The binder covered a surface of the LPS-assembly lipoprotein from Alphaproteobacteria where a largely nonpolar loop ran into a helix, with acidic and basic side chains nearby. Binding was never measured; all structures and outcomes described here were computational predictions.

Target sequence: MDRRTLIAATLSGCALILSGCGFQPLYGGGPSGVRLDGISLEQLGDERIDYLLRDELRDSFSRSGGRYRLVLEPAEVRRTGSGIGADGIATRYDLLLTVSFRIFETGNPDPVFDGSASGAGTYNIPLQPYAAITSQREGEELAARSAANRITLQVARFLRTAEGR

Starting binder sequence: SEEYERRRRRKLKKMRKAIKKLIKKARAEGKSPKEIQELGVRLITNHSHEFDASDLEIVFDMLDELRQ

The two are predicted to dock like this:
Amino acid sequence: MDRRTLIAATLSGCALILSGCGFQPLYGGGPSGVRLDGISLEQLGDERIDYLLRDELRDSFSRSGGRYRLVLEPAEVRRTGSGIGADGIATRYDLLLTVSFRIFETGNPDPVFDGSASGAGTYNIPLQPYAAITSQREGEELAARSAANRITLQVARFLRTAEGR
Amino acid sequence: SEEYERRRRRKLKKMRKAIKKLIKKARAEGKSPKEIQELGVRLITNHSHEFDASDLEIVFDMLDELRQ
Repeated sequence: MDRRTLIAATLSGCALILSGCGFQPLYGGGPSGVRLDGISLEQLGDERIDYLLRDELRDSFSRSGGRYRLVLEPAEVRRTGSGIGADGIATRYDLLLTVSFRIFETGNPDPVFDGSASGAGTYNIPLQPYAAITSQREGEELAARSAANRITLQVARFLRTAEGR
Repeated sequence: SEEYERRRRRKLKKMRKAIKKLIKKARAEGKSPKEIQELGVRLITNHSHEFDASDLEIVFDMLDELRQ
């Protein structure tokens, strides 16, 4: 378990190094340039952050069956205050989204892969309601996109290894 | 999803009660409508870590509704 978490963190760092290769967003697009055949997505979580994560992933995965099924556990969100204003109150938050996932092969009740991924976002806490809502929305979306990219990379690596290619 | 919605409704109800209490106290202290708005915004932003962005919008709407 700890090795899988460390591998996910290491893979995230390696993804930054490889940003010029095959998963770099094409000119402002999301992960739309990555399509994973033969694997469908199932999300077990039912909170807004889980739906945001699903939205970031949906273009990379099949809508229906295939040889594999990716199952996402409910995401965990941690909000930590950072940056202290003149009045001692936090002026921004760091948001960490963490999700565990498993891959199942059709006809096999045991998972063939266990992994986890994290995505981070930040947002400001201005005293203007519309700005506060917008800033938090952007931070939530950034964290979901980051986690989705890391999930997509791990799944792509699994599929290449499983295909023996 | 029923469990998620129940928790969400409880948080929103708790926040509504807190806003009502703040407004009642501020009016008893003679605070102006502008001062009451500023106190309400500060209260909501101090709890912003408890809400996602869509629920934060609902909570700000509660402040506007309850202070007239």

The starting design was a three-helix minibinder of 68 residues. Its N-terminal end met target D46 and E47, its second helix lay against target Y93, I125, L127 and P129, and its third helix followed the target helix from P129 to E140. Each design was made from, and compared with, the best so far, termed the incumbent. All mutations were in the binder.

## Design 1

Should S be changed to N at position 54, the prediction ran, recognition of the target would improve. In helix 3, S54 had only grazed target R48, whereas N54 rested against it and hydrogen-bonded to target R137. The longer amide probably spanned a gap that serine could not. This design became the incumbent.

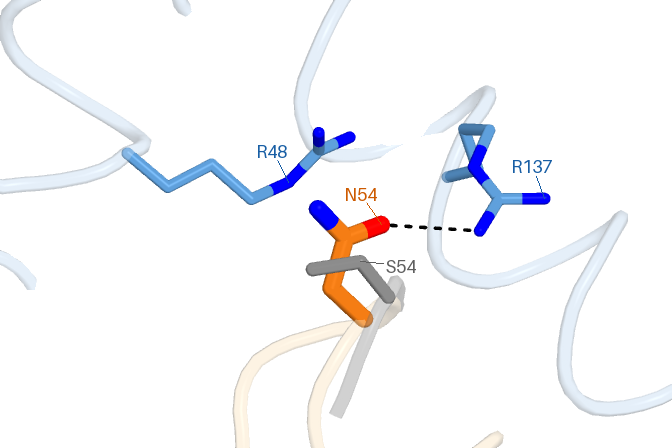
S (gray) to N (orange) at position 54, with target R48 and R137 in blue. Throughout, dashed lines are the polar contacts of just the one model drawn; the description keeps to bonds found in a majority of the models.

## Design 2

The mutation S to L at position 1 was classified, by prediction, as affinity-reducing. The terminal S1 had formed a backbone hydrogen bond with target D46, whereas L1 merely leaned on that residue. A hydrocarbon side chain was presumably a poor neighbour for the carboxylate, and S1 was kept.

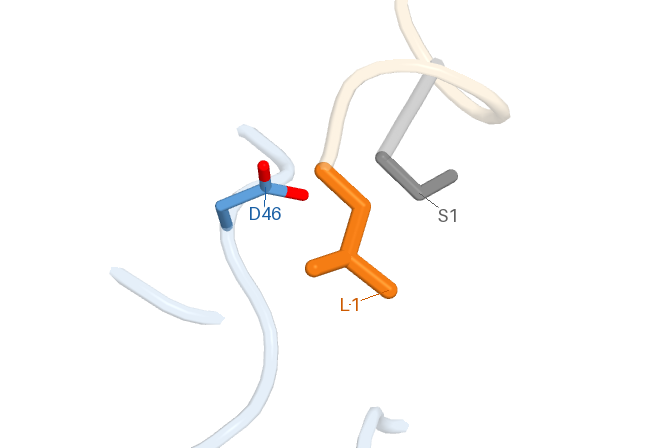
S to L at position 1, beside target D46.

## Design 3

In the variant with E to R at position 57, the modelled interaction was greatly weakened. From helix 3, E57 had lain against target I133 and formed a salt bridge with target R137. The variant could not be placed reliably, plausibly because two positive charges now faced each other. The incumbent stood.

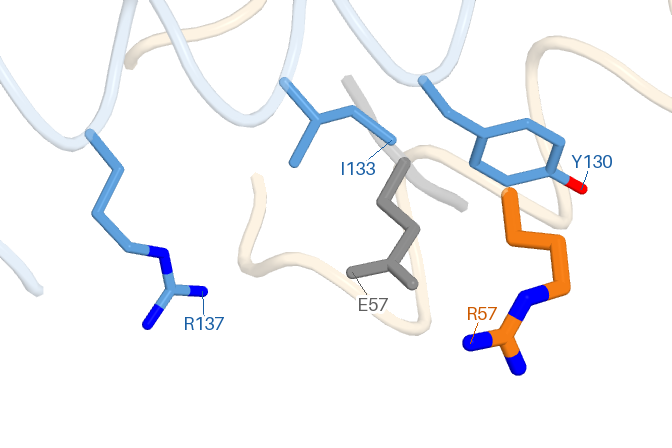
E to R at position 57, with target Y130, I133 and R137.

## Design 4

Changing A to F at position 53 made predicted binding much weaker. At the start of helix 3, A53 had nestled against target Q136 and R137, with a backbone hydrogen bond to target E140. No dependable arrangement emerged for the variant, suggesting too little room for a ring, and A53 stayed.

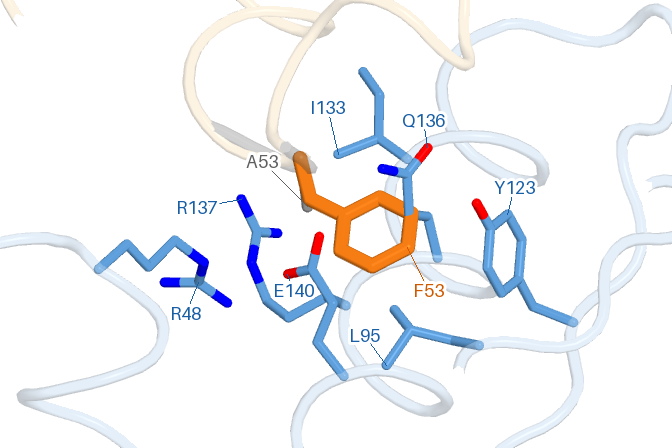
A to F at position 53, overlaid on the earlier pose, with target Q136, R137 and E140.

## Design 5

Should T be changed to L at position 45, recognition was predicted to improve greatly. In the incumbent, T45 of helix 2 had contacted target I125, while L45 engaged both I125 and L127. The longer, wholly nonpolar side chain probably covered this hydrophobic loop more fully. The design became the incumbent, carrying N54 and L45.

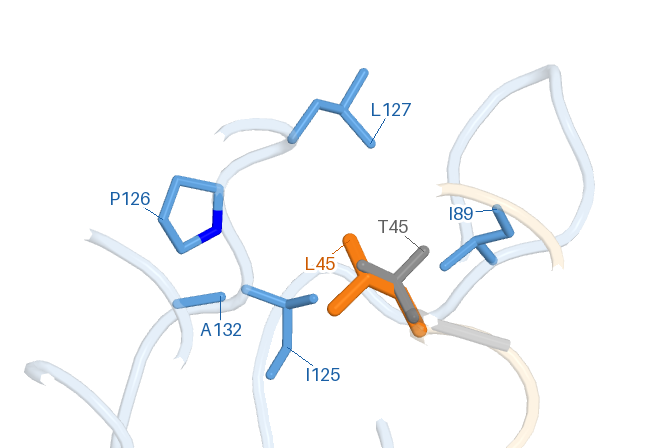
T to L at position 45, with target I125, P126 and L127.

## Design 6

The mutant combining S to A at position 1, R to E at position 7 and N to Q at position 54 was computed to be strongly affinity-reducing. A1 lost the backbone hydrogen bond to target D46, and Q54 stayed against target R48 but lost the bond to R137. Position 7, in helix 1, had no consistent target contact in either form. Either lost bond could have mattered, and none of the mutations was kept.

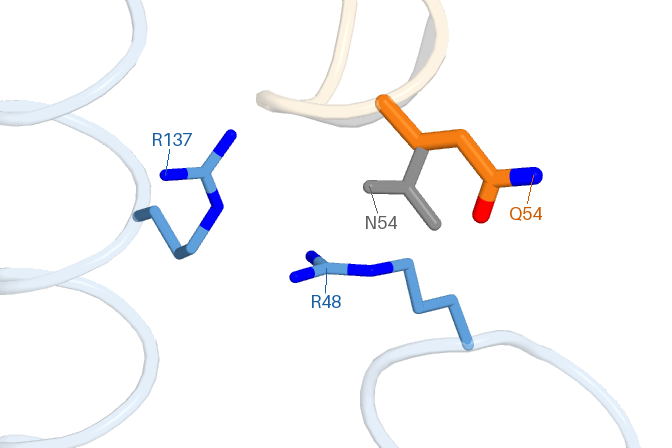
N to Q at position 54, with target R48 and R137.

## Design 7

With R to Q at position 42, A to N at position 53 and N to S at position 54, the predicted interaction was severely weakened. R42, in helix 2, had paired with target D87 and lain against I89 and L127. The discarded variant had no reliable placement. Reverting position 54 undid an earlier gain, but lost charge at 42 or crowding at 53 may also have contributed.

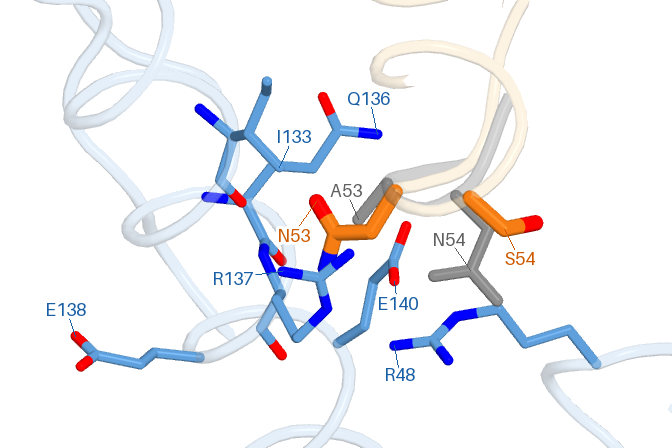
A to N at position 53 and N to S at position 54, overlaid on the earlier pose, with target R48, Q136 and R137.

## Design 8

Changing E to D at position 57 made modelled binding far weaker. The complex became uncertain even though the charge was conserved. Aspartate, one methylene shorter, may have been unable to lie along target I133 and reach R137 as glutamate had. E57 was retained.

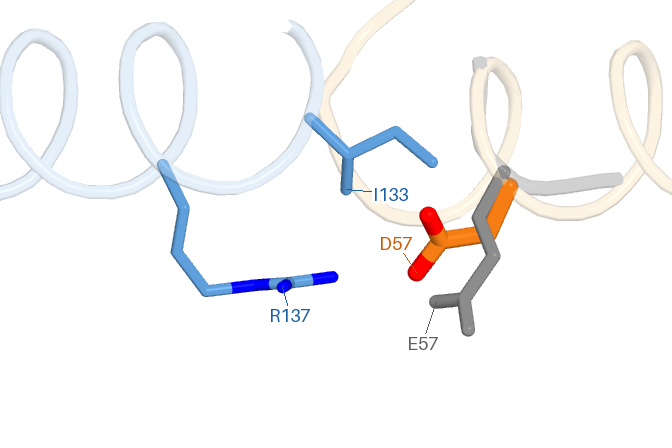
E to D at position 57, overlaid on the earlier pose, with target I133 and R137.

## Design 9

Should L be changed to V at position 45, recognition was expected to deteriorate sharply. V45 still touched target I125 and L127, but binder H49 lost its contact with target Y93. Short and β-branched like the original threonine, valine perhaps seated helix 2 less well. L45 remained.

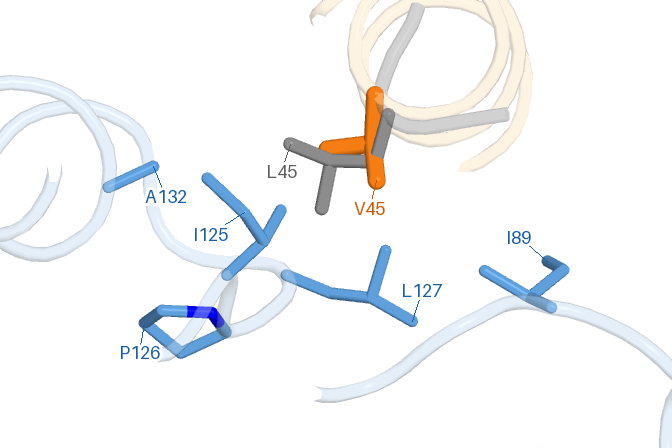
L to V at position 45, with target I125 and L127.

## Design 10

The mutant with Y to A at position 4, A to M at position 18 and L to Q at position 45 was predicted to be strongly affinity-reducing. In helix 1, A4 only brushed target E47, on which Y4 had rested, and position 18 lacked a stable target contact throughout. Q45 kept target I125 and hydrogen-bonded to the P126 backbone but lost L127, while binder V41 lost target P129. The new bond apparently did not repay the lost packing, although no mutation was isolated. The incumbent stood.

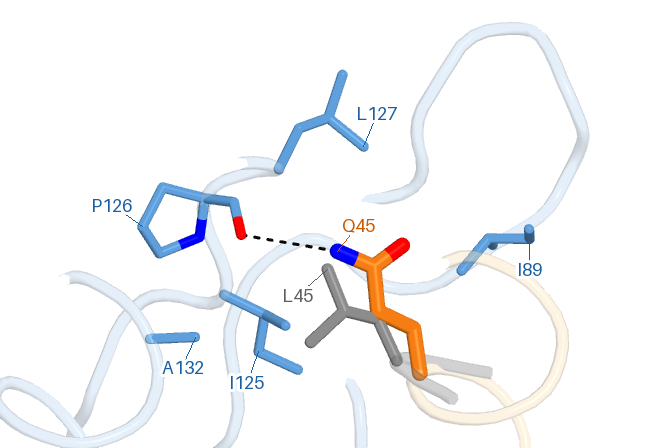
L to Q at position 45, with target I125, P126 and L127.

## Design 11

In the variant with F to W at position 60, the computed interaction was greatly weakened. F60, in helix 3, had covered target P129 and I133. The variant's position on the target was unresolved, possibly because the larger indole did not fit this patch, and F60 was kept.

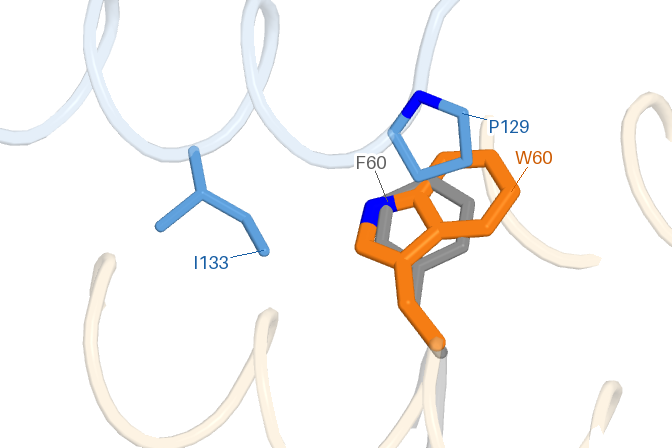
F to W at position 60, with target P129 and I133.

## Design 12

Changing S to E at position 48 made predicted binding much weaker. S48, in helix 2, had made glancing contact with target Y93, I125 and Q136. No trustworthy complex was obtained with glutamate, which may have forced bulk and charge into a confined space. The mutation was dropped.

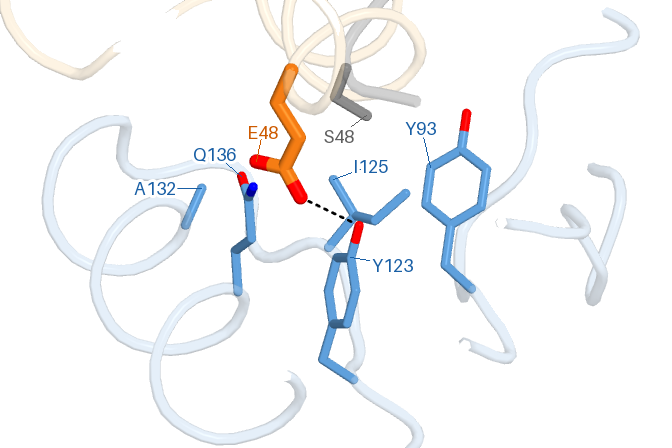
S to E at position 48, with target Y93, I125 and Q136.

## Design 13

Should S be changed to A at position 48, recognition was predicted to continue essentially unaltered. A48 settled against target Y93, which serine had only skimmed. The hydroxyl thus seemed dispensable when the residue stayed small. The incumbent kept S48.

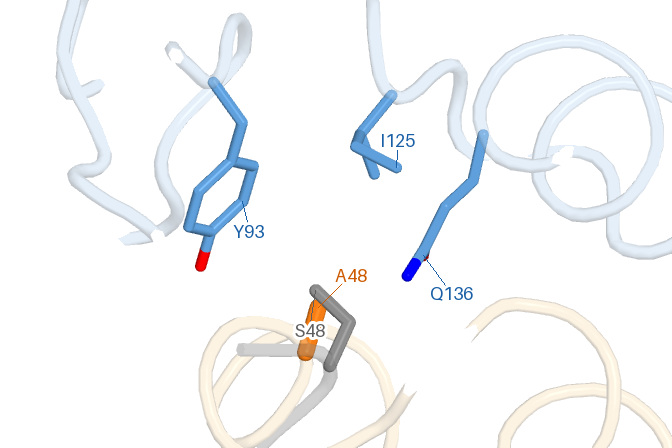
S to A at position 48, with target Y93, I125 and Q136.

## Design 14

The mutation D to K at position 52 was classified computationally as strongly affinity-reducing. D52, in the loop before helix 3, had lain against target R48. The variant could not be positioned with confidence, perhaps because lysine repelled that arginine. D52 stayed.

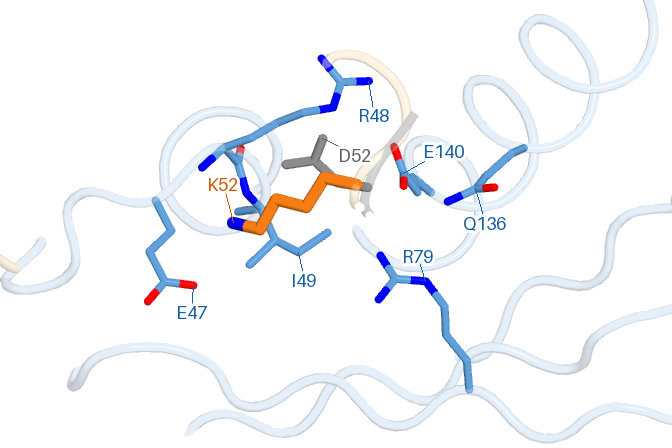
D to K at position 52, overlaid on the earlier pose, with target E47, R48 and R79.

## Design 15

With R to K at position 42, A to F at position 53 and E to A at position 57, the modelled interaction was severely weakened. The rejected variant found no reliable orientation. F53 had already been damaging alone, and A57 could not form the salt bridge to target R137, so whether lysine could serve opposite target D87 remained unknown.

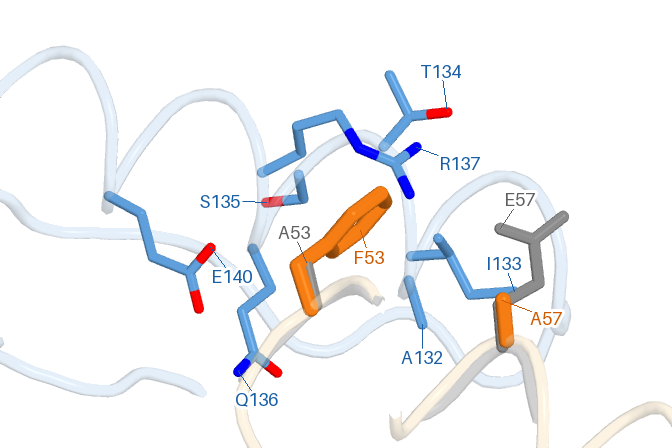
A to F at position 53 and E to A at position 57, overlaid on the earlier pose, with target I133, Q136 and R137.

## Design 16

Changing L to K at position 45, F to W at position 51 and A to L at position 53 made computed binding far weaker. Loop residue F51 had formed a backbone hydrogen bond with target Q136, but the variant's contacts could not be established. Charge against target I125 and L127, or added bulk near Q136, were possible causes. Nothing was carried forward.

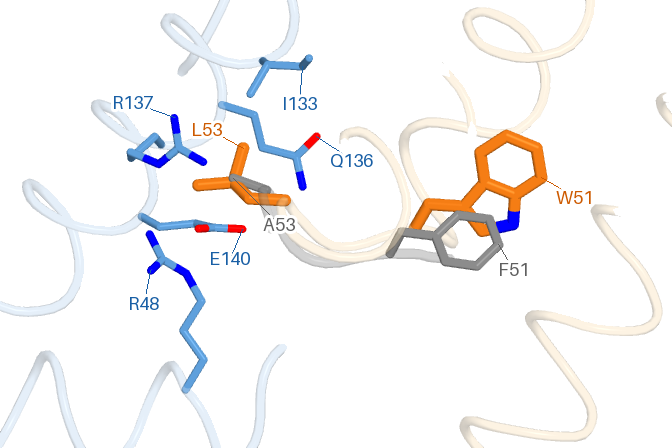
A to L at position 53 and F to W at position 51, overlaid on the earlier pose, with target Q136, R137 and E140.

## Design 17

Should Y to A at position 4, E to R at position 5 and V to I at position 41 be combined, recognition was predicted to improve. A4 maintained the contact with target E47. Also in helix 1, R5 gained a salt bridge to target D46, where E5 had lacked a steady partner. In helix 2, I41 kept target P129 but not L127. The new charge pair was a plausible contributor, although it was never tested alone. All three mutations entered the incumbent.

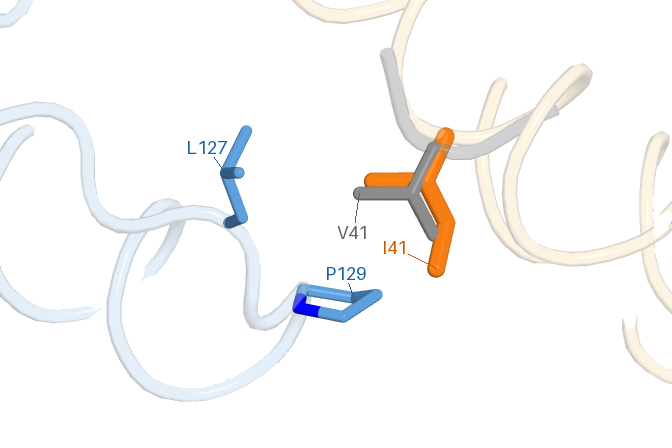
V to I at position 41, with target L127 and P129.

## Design 18

The mutation E to N at position 57 was classified, by prediction, as strongly affinity-reducing. N57 remained against target I133 but made no salt bridge to R137, which pointed to the ion pair as important. E57 was retained.

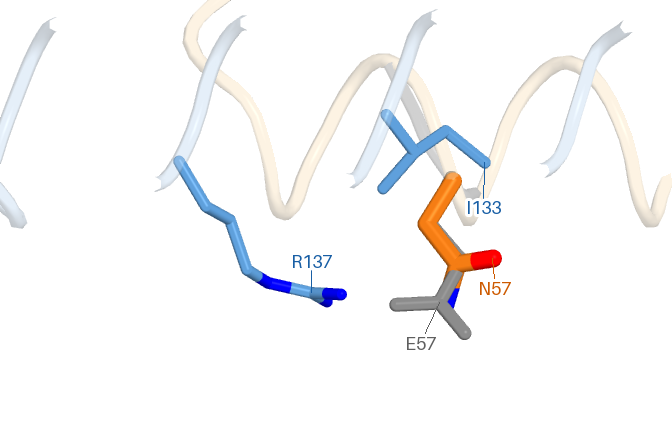
E to N at position 57, with target I133 and R137.

## Design 19

In the variant with R to L at position 67, the predicted interaction was essentially preserved. Neither residue, near the end of helix 3, made lasting contact with the target, which probably explained the tolerance. The incumbent kept R67.

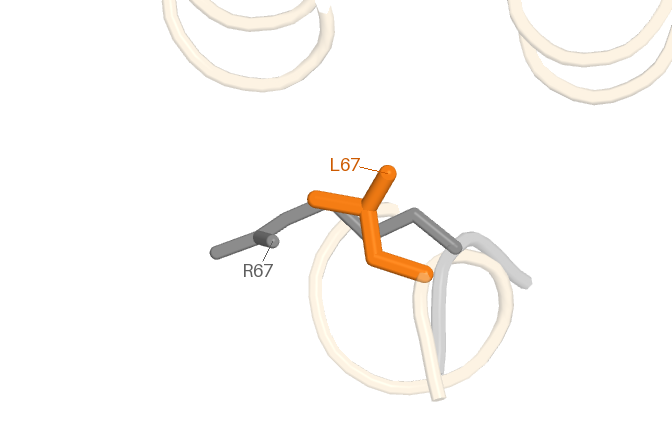
R to L at position 67, with no target residue near enough to be drawn.

## Final design and target preferences

The best overall was design 17: SEEARRRRRRKLKKMRKAIKKLIKKARAEGKSPKEIQELGIRLILNHSHEFDANDLEIVFDMLDELRQ

It differed from the start in carrying A4, R5, I41, L45 and N54, and it was predicted to bind far better, with a confidently modelled interface.

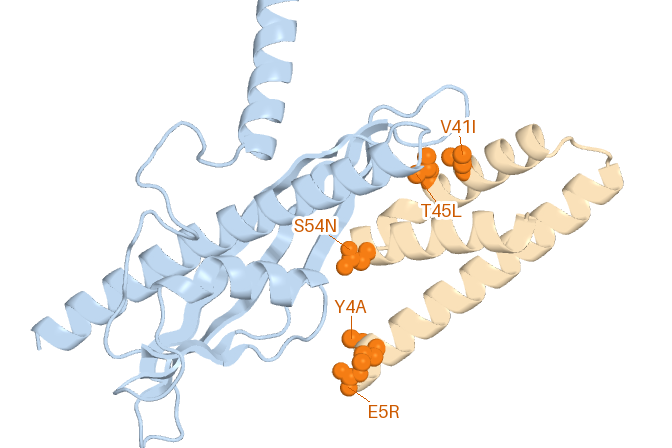
The final complex, with the target in pale blue, the binder in pale orange and side chains that differ from the start as orange spheres.

The predictions favored nonpolar cover for target I125, L127, P129 and I133, supplied by binder I41, L45, L56 and F60. Leucine at position 45 gave the largest gain and far outperformed threonine and valine, while position 60 preferred phenylalanine to tryptophan. Small residues suited positions 48 (serine or alanine) and 53 (alanine), the latter joining F51 in backbone hydrogen bonds to the target helix.

Around this patch, the predictions favored polar side chains matched in both charge and length: glutamate at position 57 for target R137, asparagine at 54 for target R48 and R137, aspartate at 52 beside target R48, and serine at 1 beside target D46. Arginines at 5 and 42 paired with target D46 and D87, though neither was tested alone. The changes to avoid, on these predictions, were bulk at 53, a large charged residue at 48, positive charge at 52 or 57, and any shortening or neutralizing of E57.